Engineer: The target is a DUF4305 domain-containing protein from Evansella, possibly just one domain of it, and the binder is a 94-residue minibinder.

Target sequence: MKNNSARFFGYFYFFIATAFVYFAIQQHNRSEGWDIWTLLLIALAAIDYMISFRYFGAANKERRKKQ

Starting binder: HHHHEEELAKAAAEEAEAAEEEEFAEKLLKVALGVTEIAIHLAHETVTSPEASTAEKGFAIITATHAIINVITITTMIINHRLERPRLRAILNQ

Predicted complex (target, then binder):
């Protein structure tokens, strides 16, 4: 069930990345600007999306070529 | 011999693709390490501040912890790619 695990981690990181985007928006509104905390949360979201897409890519490659 | 050259070229292309993926993951690791360093410094500043609430301190710790977990995840990806390349080289030497 290795392909199920890669797809699951893809969704897991995608959700976490989206949550960090939400927290970044909240921090931006709270600070009334672009403070270092807002930028940190955006950077973490970007990293999480990159990890998510690599897991999705791995899952799709395993399914694409069977022969 | 022409069959061997074709198989070696195909396997070499696969190894080059794996090397590019490993290089990208290493660059991502450098970015993640820098982000984690910033997250830890900000968390330390927040936790030691007498004016920071318990919720703010907790969020700062959780954020730094997640950044560290990202570094671990990316490092694991790099290790997996490095283990995959020797298998490809063994096929090339077959």
């Amino acid at each position: 069930m290795k392909n199920n695990s890669a797809r699951f981690f893809g969704y897991f990181y995608f959700f976490i990345a989206t949550a960090f985007v939400y927290f970044a928006i909240q921090q931006h509104n709270r600070s009334e600007g672009w403070d270092i905390w807002t930028l940190l949360l955006i950077a973490l979201a970007a990293i999480d999306y990159m990890i998510s897409f690599r897991y999705f890519g791995a899952a799709n490659k395993e399914r694409r070529k069977k022969q | 011999h022409h069959h061997h050259e074709e198989e070696l070229a195909k396997a070499a292309a696969e190894e080059a693709e794996a090397a590019e993926e490993e290089e990208f993951a290493e660059k991502l690791l450098k970015v993640a390490l820098g982000v984690t360093e910033i997250a830890i410094h900000l968390a330390h500043e927040t936790v030691t501040s007498p004016e920071a609430s318990t919720a703010e301190k907790g969020f700062a710790i959780i954020t730094a912890t997640h950044a560290i977990i990202n570094v671990i995840t990316i490092t694991t990806m790099i290790i997996n790619h490095r283990l995959e390349r020797p298998r490809l080289r063994a096929i090339l030497n077959q």

What is the site like?

Analyst: It is helical and largely hydrophobic, including the target's F20, F23, I36, W37, L40, L41, L44, I47 and I51, with charge at D48, R54 and K61. Two binder helices lie against it. All structures and outcomes here are computed, with no experimental confirmation. Each variant is compared with the template, the best design so far, and replaces it only by improving on it.

Engineer: Take L42->E in the binder's first helix, where the leucine rests against the target's I36 and W37.

Analyst: Predicted binding is greatly reduced. The binder adopts another pose, with E42 against the target's F9. A carboxylate probably costs too much to bury in the original hydrophobic patch.

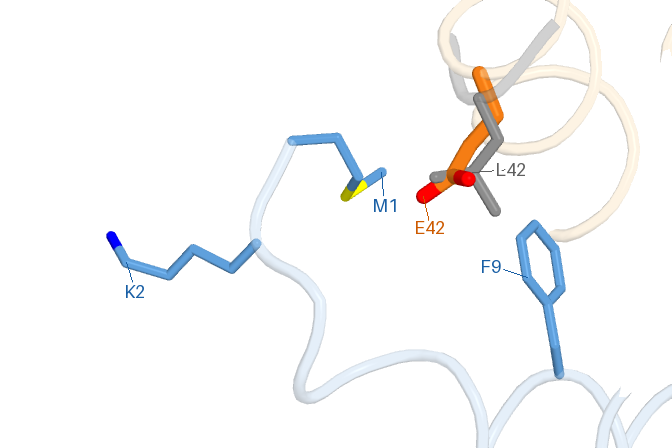
L42->E with the target's M1, K2 and F9, showing the old side chain in gray, the new in orange and target residues in blue. Each close-up shows one of several predicted models, with close polar atoms joined by dashes; some don't hold up in repeat predictions, and the text doesn't count them.

Engineer: What about F24->M, I69->T and N70->D? F24 leans on the target's R54, I69 grazes Y13, and N70 touches I47 and hydrogen-bonds to D48.

Analyst: Predicted binding is improved, and this variant becomes the template. M24 only brushes R54, T69 still grazes Y13, and D70 meets I47 and I51 but sits near the like-charged D48. These contacts don't explain the gain, and no single mutation can be credited.

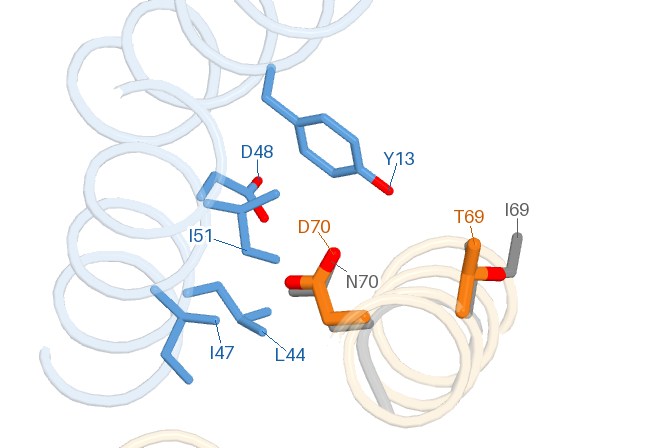
N70->D and I69->T with the target's Y13, I47, D48 and I51.

Engineer: In the second helix, F59 sits against the target's F23 and L41. What does F59->W do?

Analyst: It is predicted to weaken binding. W59 keeps both partners, while the binder's T63 picks up L40 and T73 picks up I51. Added contact need not mean a better fit, and the larger ring may sit less comfortably here.

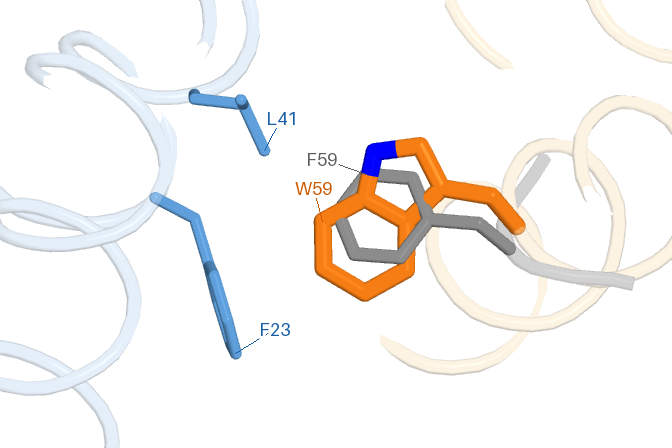
F59->W beside the target's F23 and L41.

Engineer: Consider A39->E, L42->A and A60->V. A39 contacts the target's L40, L42 covers I36 and W37, and A60 meets W37.

Analyst: Predicted binding is sharply reduced. In a different pose, E39 hydrogen-bonds to the target's Y13 and Y55, while A42 and V60 have no lasting partners. Charge facing L40 is a plausible cause, though all three mutations disturb one hydrophobic region.

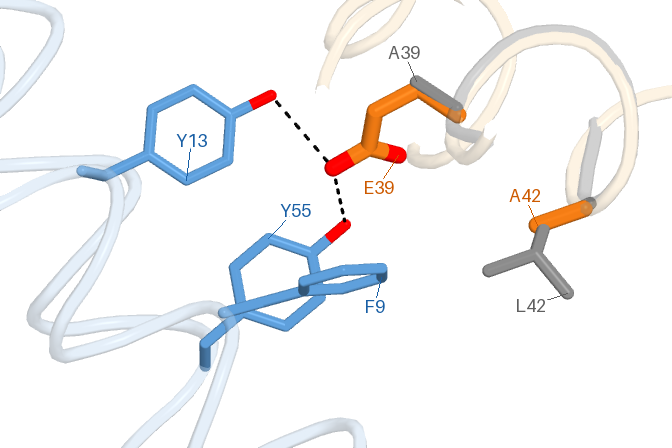
A39->E and L42->A with the target's F9, Y13 and Y55.

Engineer: How about E21->R, L42->G and F59->H? E21 has a salt bridge to the target's K61 and a backbone hydrogen bond to R54. L42 and F59 hold their hydrophobic patches.

Analyst: The combination is predicted to weaken binding greatly. No reliable pose emerges. Arginine could repel K61, while glycine and histidine give up hydrophobic packing, so there are several suspects.

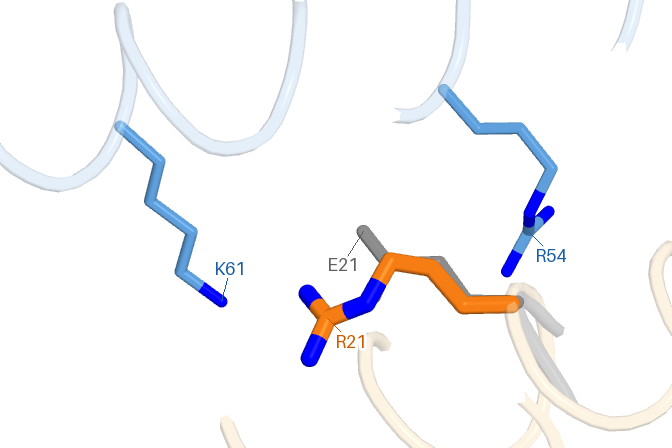
E21->R with the target's R54 and K61.

Engineer: And A43->Q, F59->Y and A67->K? The binder's A43 skims the target's W37, F59 meets F23 and L41, and A67 skims L44.

Analyst: Predicted binding is much reduced, and the binder's placement becomes uncertain. Two long polar side chains and an added hydroxyl probably suit this greasy surface poorly, but their effects can't be separated.

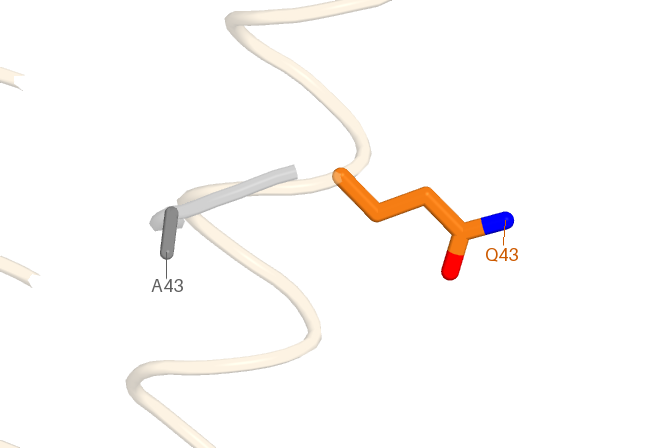
A43->Q, with no target residue near enough to draw.

Engineer: T48 in the first helix has no regular partner on the target. What happens with T48->E?

Analyst: Predicted binding is essentially unchanged, so the template stays. E48 makes no lasting contact either, and its charge can presumably remain in water.

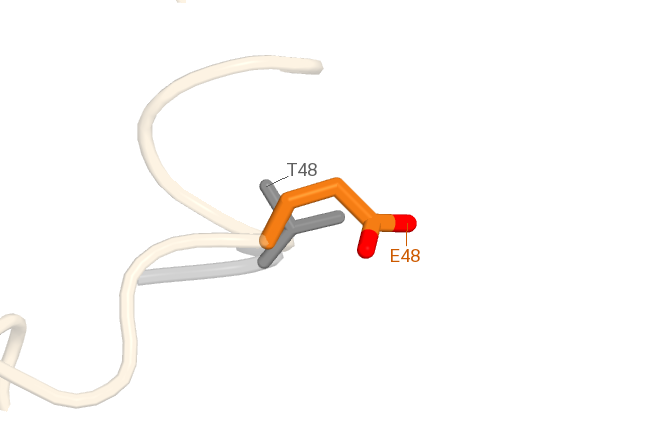
T48->E, with no target residue in drawing range.

Engineer: Take A39->F, L42->I and H66->Y. A39 meets the target's L40, and L42 meets I36 and W37. H66 lies against I16 and F20 and hydrogen-bonds to D48.

Analyst: Predicted binding is reduced by a wide margin. Yet all three positions keep their partners, with F39 adding W37 and L44, and Y66 adding L44. Elsewhere the binder's I38 gains L40 and F59 gains W37, but V35 loses L44 and T63 loses W37. The bulkier rings may displace neighbors that already fit well.

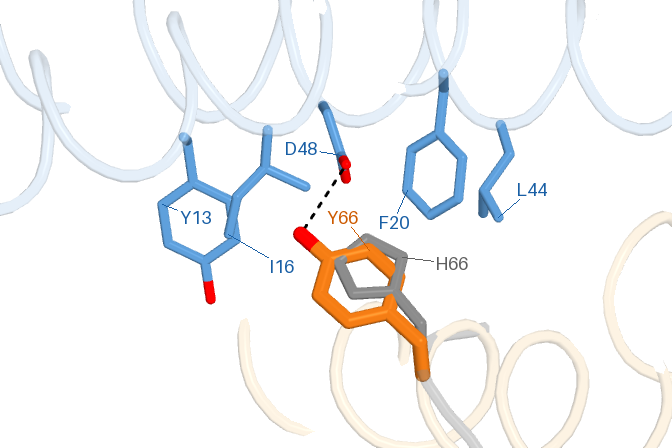
H66->Y among the target's I16, F20, L44 and D48.

Engineer: What about K10->E, at a lysine that doesn't engage the target?

Analyst: The charge reversal leaves predicted binding about the same. E10 also stays out of the interface, which likely explains the tolerance.

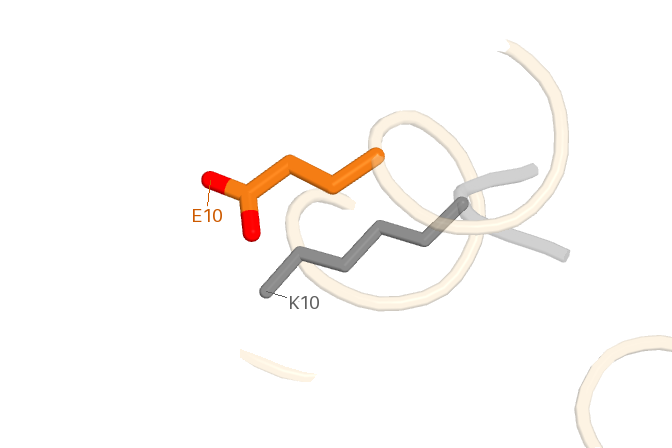
K10->E, with no target residue close enough to show.

Engineer: Consider V35->A, E56->R and D70->T. V35 nestles among the target's A43, L44 and I47, E56 grazes R30, and D70 touches I47 and I51.

Analyst: This variant is predicted to weaken binding. A35 and T70 make only glancing contacts, and R56 puts positive charge near R30. The binder's V31 gains I47, but that apparently can't offset the looser packing and possible repulsion.

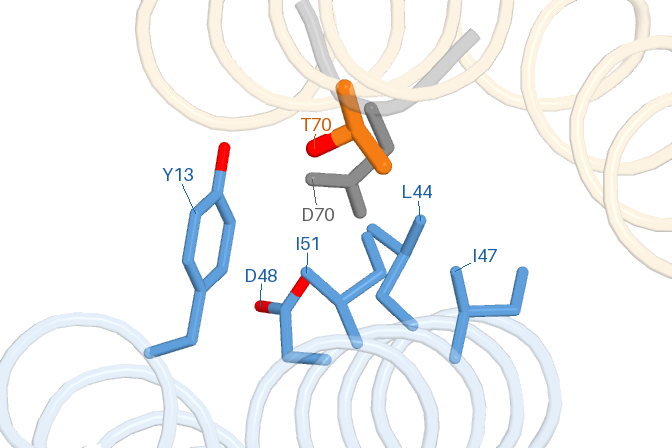
D70->T with the target's Y13, I47, D48 and I51.

Engineer: How does I38->V fare? The isoleucine has no consistent target contact.

Analyst: Predicted binding is effectively unchanged. V38 touches the target's I36, and the binder's E17 settles against K61, without evident benefit. Either branched hydrophobic residue seems acceptable at this edge.

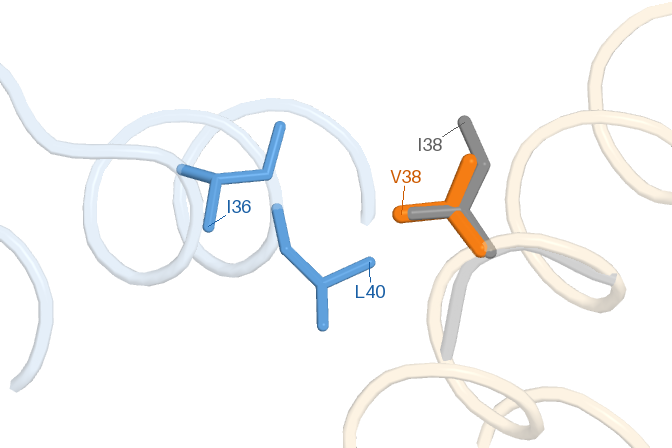
I38->V near the target's I36 and L40.

Engineer: P86, late in the second helix, also lacks a regular partner. What does P86->E do?

Analyst: It is predicted to strengthen binding, and the variant is the new template. E86 has no lasting target contact, so contacts don't account for this. Proline lacks the backbone hydrogen that helices use for bonding, and replacing it may steady this stretch.

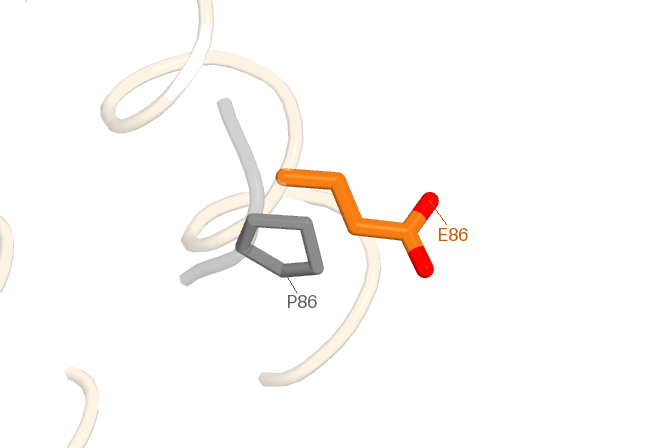
P86->E, with no target residue near enough to appear.

Engineer: And M77->I? The methionine spans the target's I51, R54 and Y55.

Analyst: Predicted binding is roughly unchanged. I77 keeps only Y55, while the binder's T73 gains packing against Y13. Methionine's full reach appears dispensable, at least with another hydrophobic residue in its place.

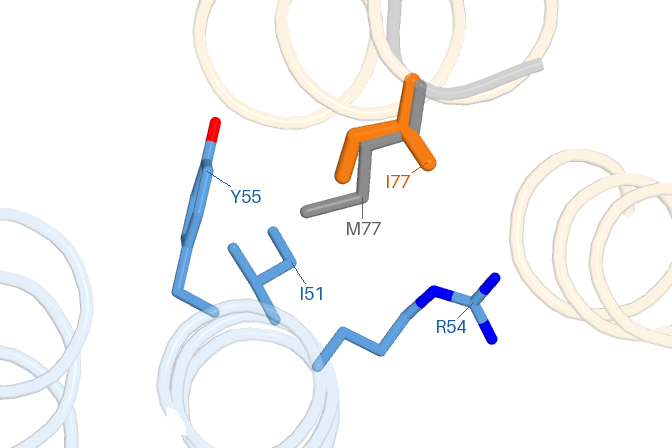
M77->I with the target's I51, R54 and Y55.

Engineer: What about A67->G, where the alanine just brushes the target's L44?

Analyst: That leaves predicted binding practically unchanged. G67 still brushes L44, and the binder's V31 and A32 gain contact with I47. The methyl group probably contributes little.

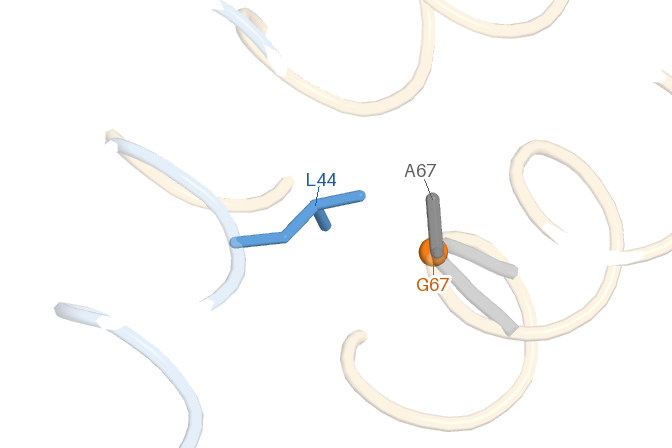
A67->G beside the target's L44.

Engineer: Take E17->K, L42->A and F59->Y. E17 grazes the target's K61, L42 covers I36 and W37, and F59 meets F23 and L41.

Analyst: Predicted binding is heavily reduced. The pose changes: K17 hydrogen-bonds to the target's Q26, Y59 lies against R54, and A42 loses its partners. Altering two hydrophobic contacts while putting positive charge near K61 may undermine the original arrangement.

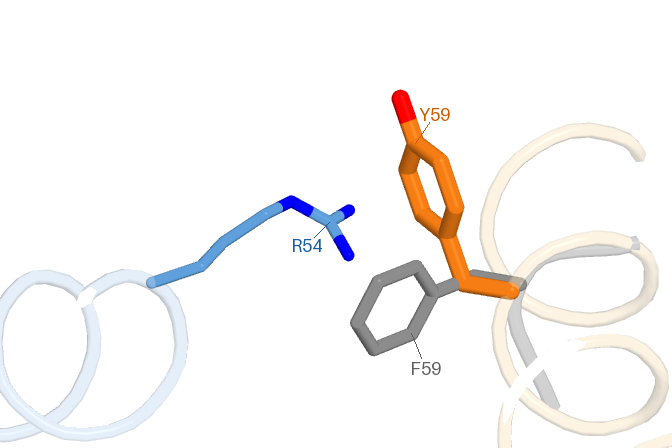
F59->Y with the target's R54.

Engineer: How about E17->W, E21->Y and T73->L? E17 skims the target's K61, and E21 bonds to K61 and R54. T73 hydrogen-bonds to Y13 and touches Y55.

Analyst: Together they are predicted to weaken binding severely. The binder has no dependable placement. The new side chains can form neither the salt bridge to K61 nor the hydrogen bond to Y13, which may matter, as may their bulk.

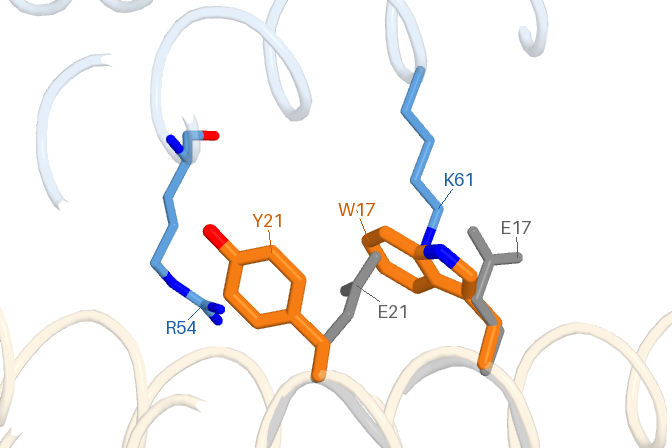
E21->Y and E17->W with the target's R54 and K61.

Engineer: Consider L42->A, T46->V and N80->E. L42 rests against the target's I36 and W37, T46 grazes W37, and N80 has no regular partner.

Analyst: Predicted binding is largely unchanged. A42 and V46 both contact W37, the binder's I38 takes up I36, and E80 stays free. Hydrophobic neighbors may compensate for the smaller side chain. So L42->A alone needn't explain the losses in earlier variants carrying it.

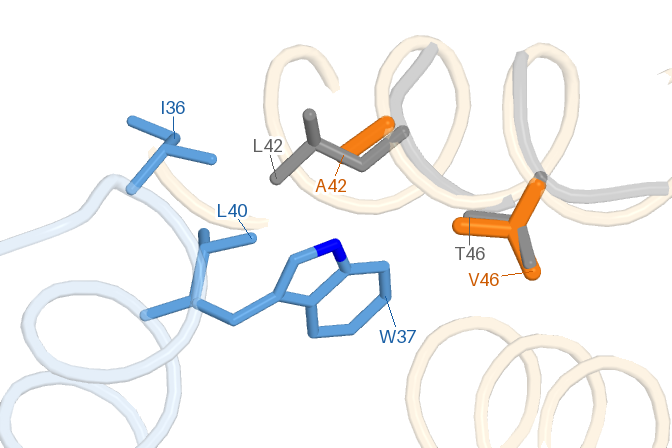
L42->A and T46->V with the target's I36, W37 and L40.

Engineer: What happens with H66->N, D70->Y and E84->K? H66 touches the target's I16 and F20 and bonds to D48. D70 meets I47 and I51, and E84 forms a salt bridge with K61.

Analyst: Predicted binding is strongly reduced, with no trustworthy pose. Asparagine offers less packing surface, tyrosine may crowd the isoleucines, and lysine could repel K61. Any of these might contribute.

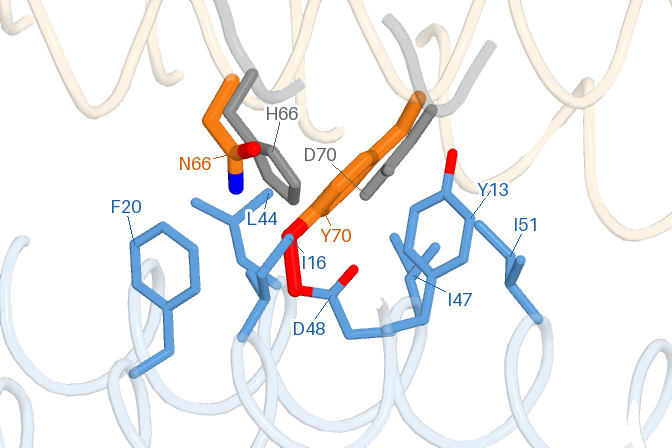
D70->Y and H66->N with the target's F20, I47, D48 and I51.

Engineer: And E17->D, F59->P and A67->D? E17 brushes the target's K61, F59 sits against F23 and L41, and A67 brushes L44.

Analyst: Predicted binding is drastically reduced, and no pose is convincing. Proline removes an aromatic contact and may distort the helix, while D67 would put charge beside a leucine. Both seem likelier causes than the conservative E17->D, though none is isolated.

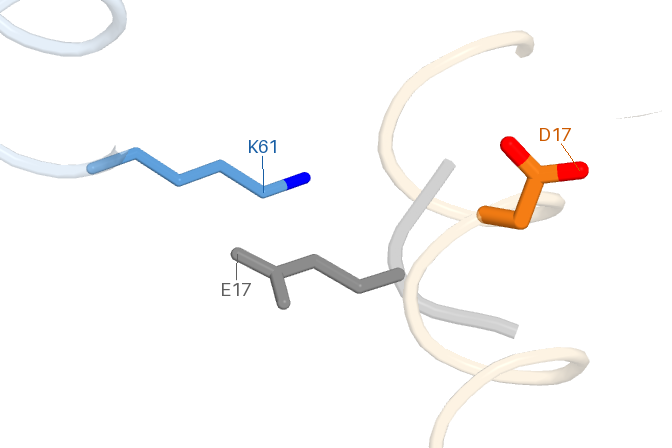
E17->D with the target's K61.

Engineer: Which design comes out best overall?

Analyst: The template carrying F24->M, I69->T, N70->D and P86->E. Its predicted binding is greatly improved over the start, and its interface is modelled with confidence.

Final binder: HHHHEEELAKAAAEEAEAAEEEEMAEKLLKVALGVTEIAIHLAHETVTSPEASTAEKGFAIITATHAITDVITITTMIINHRLERERLRAILNQ

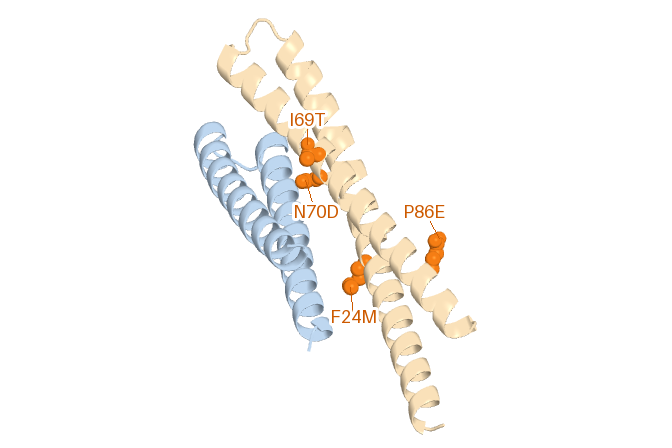
The whole final complex, with the target pale blue, the binder pale orange and side chains that differ from the start as orange spheres.

Engineer: What does this target want from a binder?

Analyst: The predictions favor closely fitted hydrophobic packing. On the first helix, that means L28 against the target's I47 and M50, V35 against A43, L44 and I47, and a small A39 against L40. The target's I36 and W37 want nonpolar cover, from L42 or apparently from A42 with hydrophobic neighbors. On the second helix, phenylalanine at 59 suits F23 and L41 better than tryptophan does, A60 and T63 meet W37, and I74 and a hydrophobic residue at 77 cover I51 and Y55.

The favored design also keeps polar partners: H66 for the target's D48, T73 for Y13, H81 for R54, and E21 and E84 for K61. Their individual worth is unresolved, as is that of D70. The predictions argue against charge facing the hydrophobic patches, extra bulk where the fit is already close, and proline within the second helix. They also suggest, from combined mutations only, avoiding positive charge opposite the target's R30 and K61.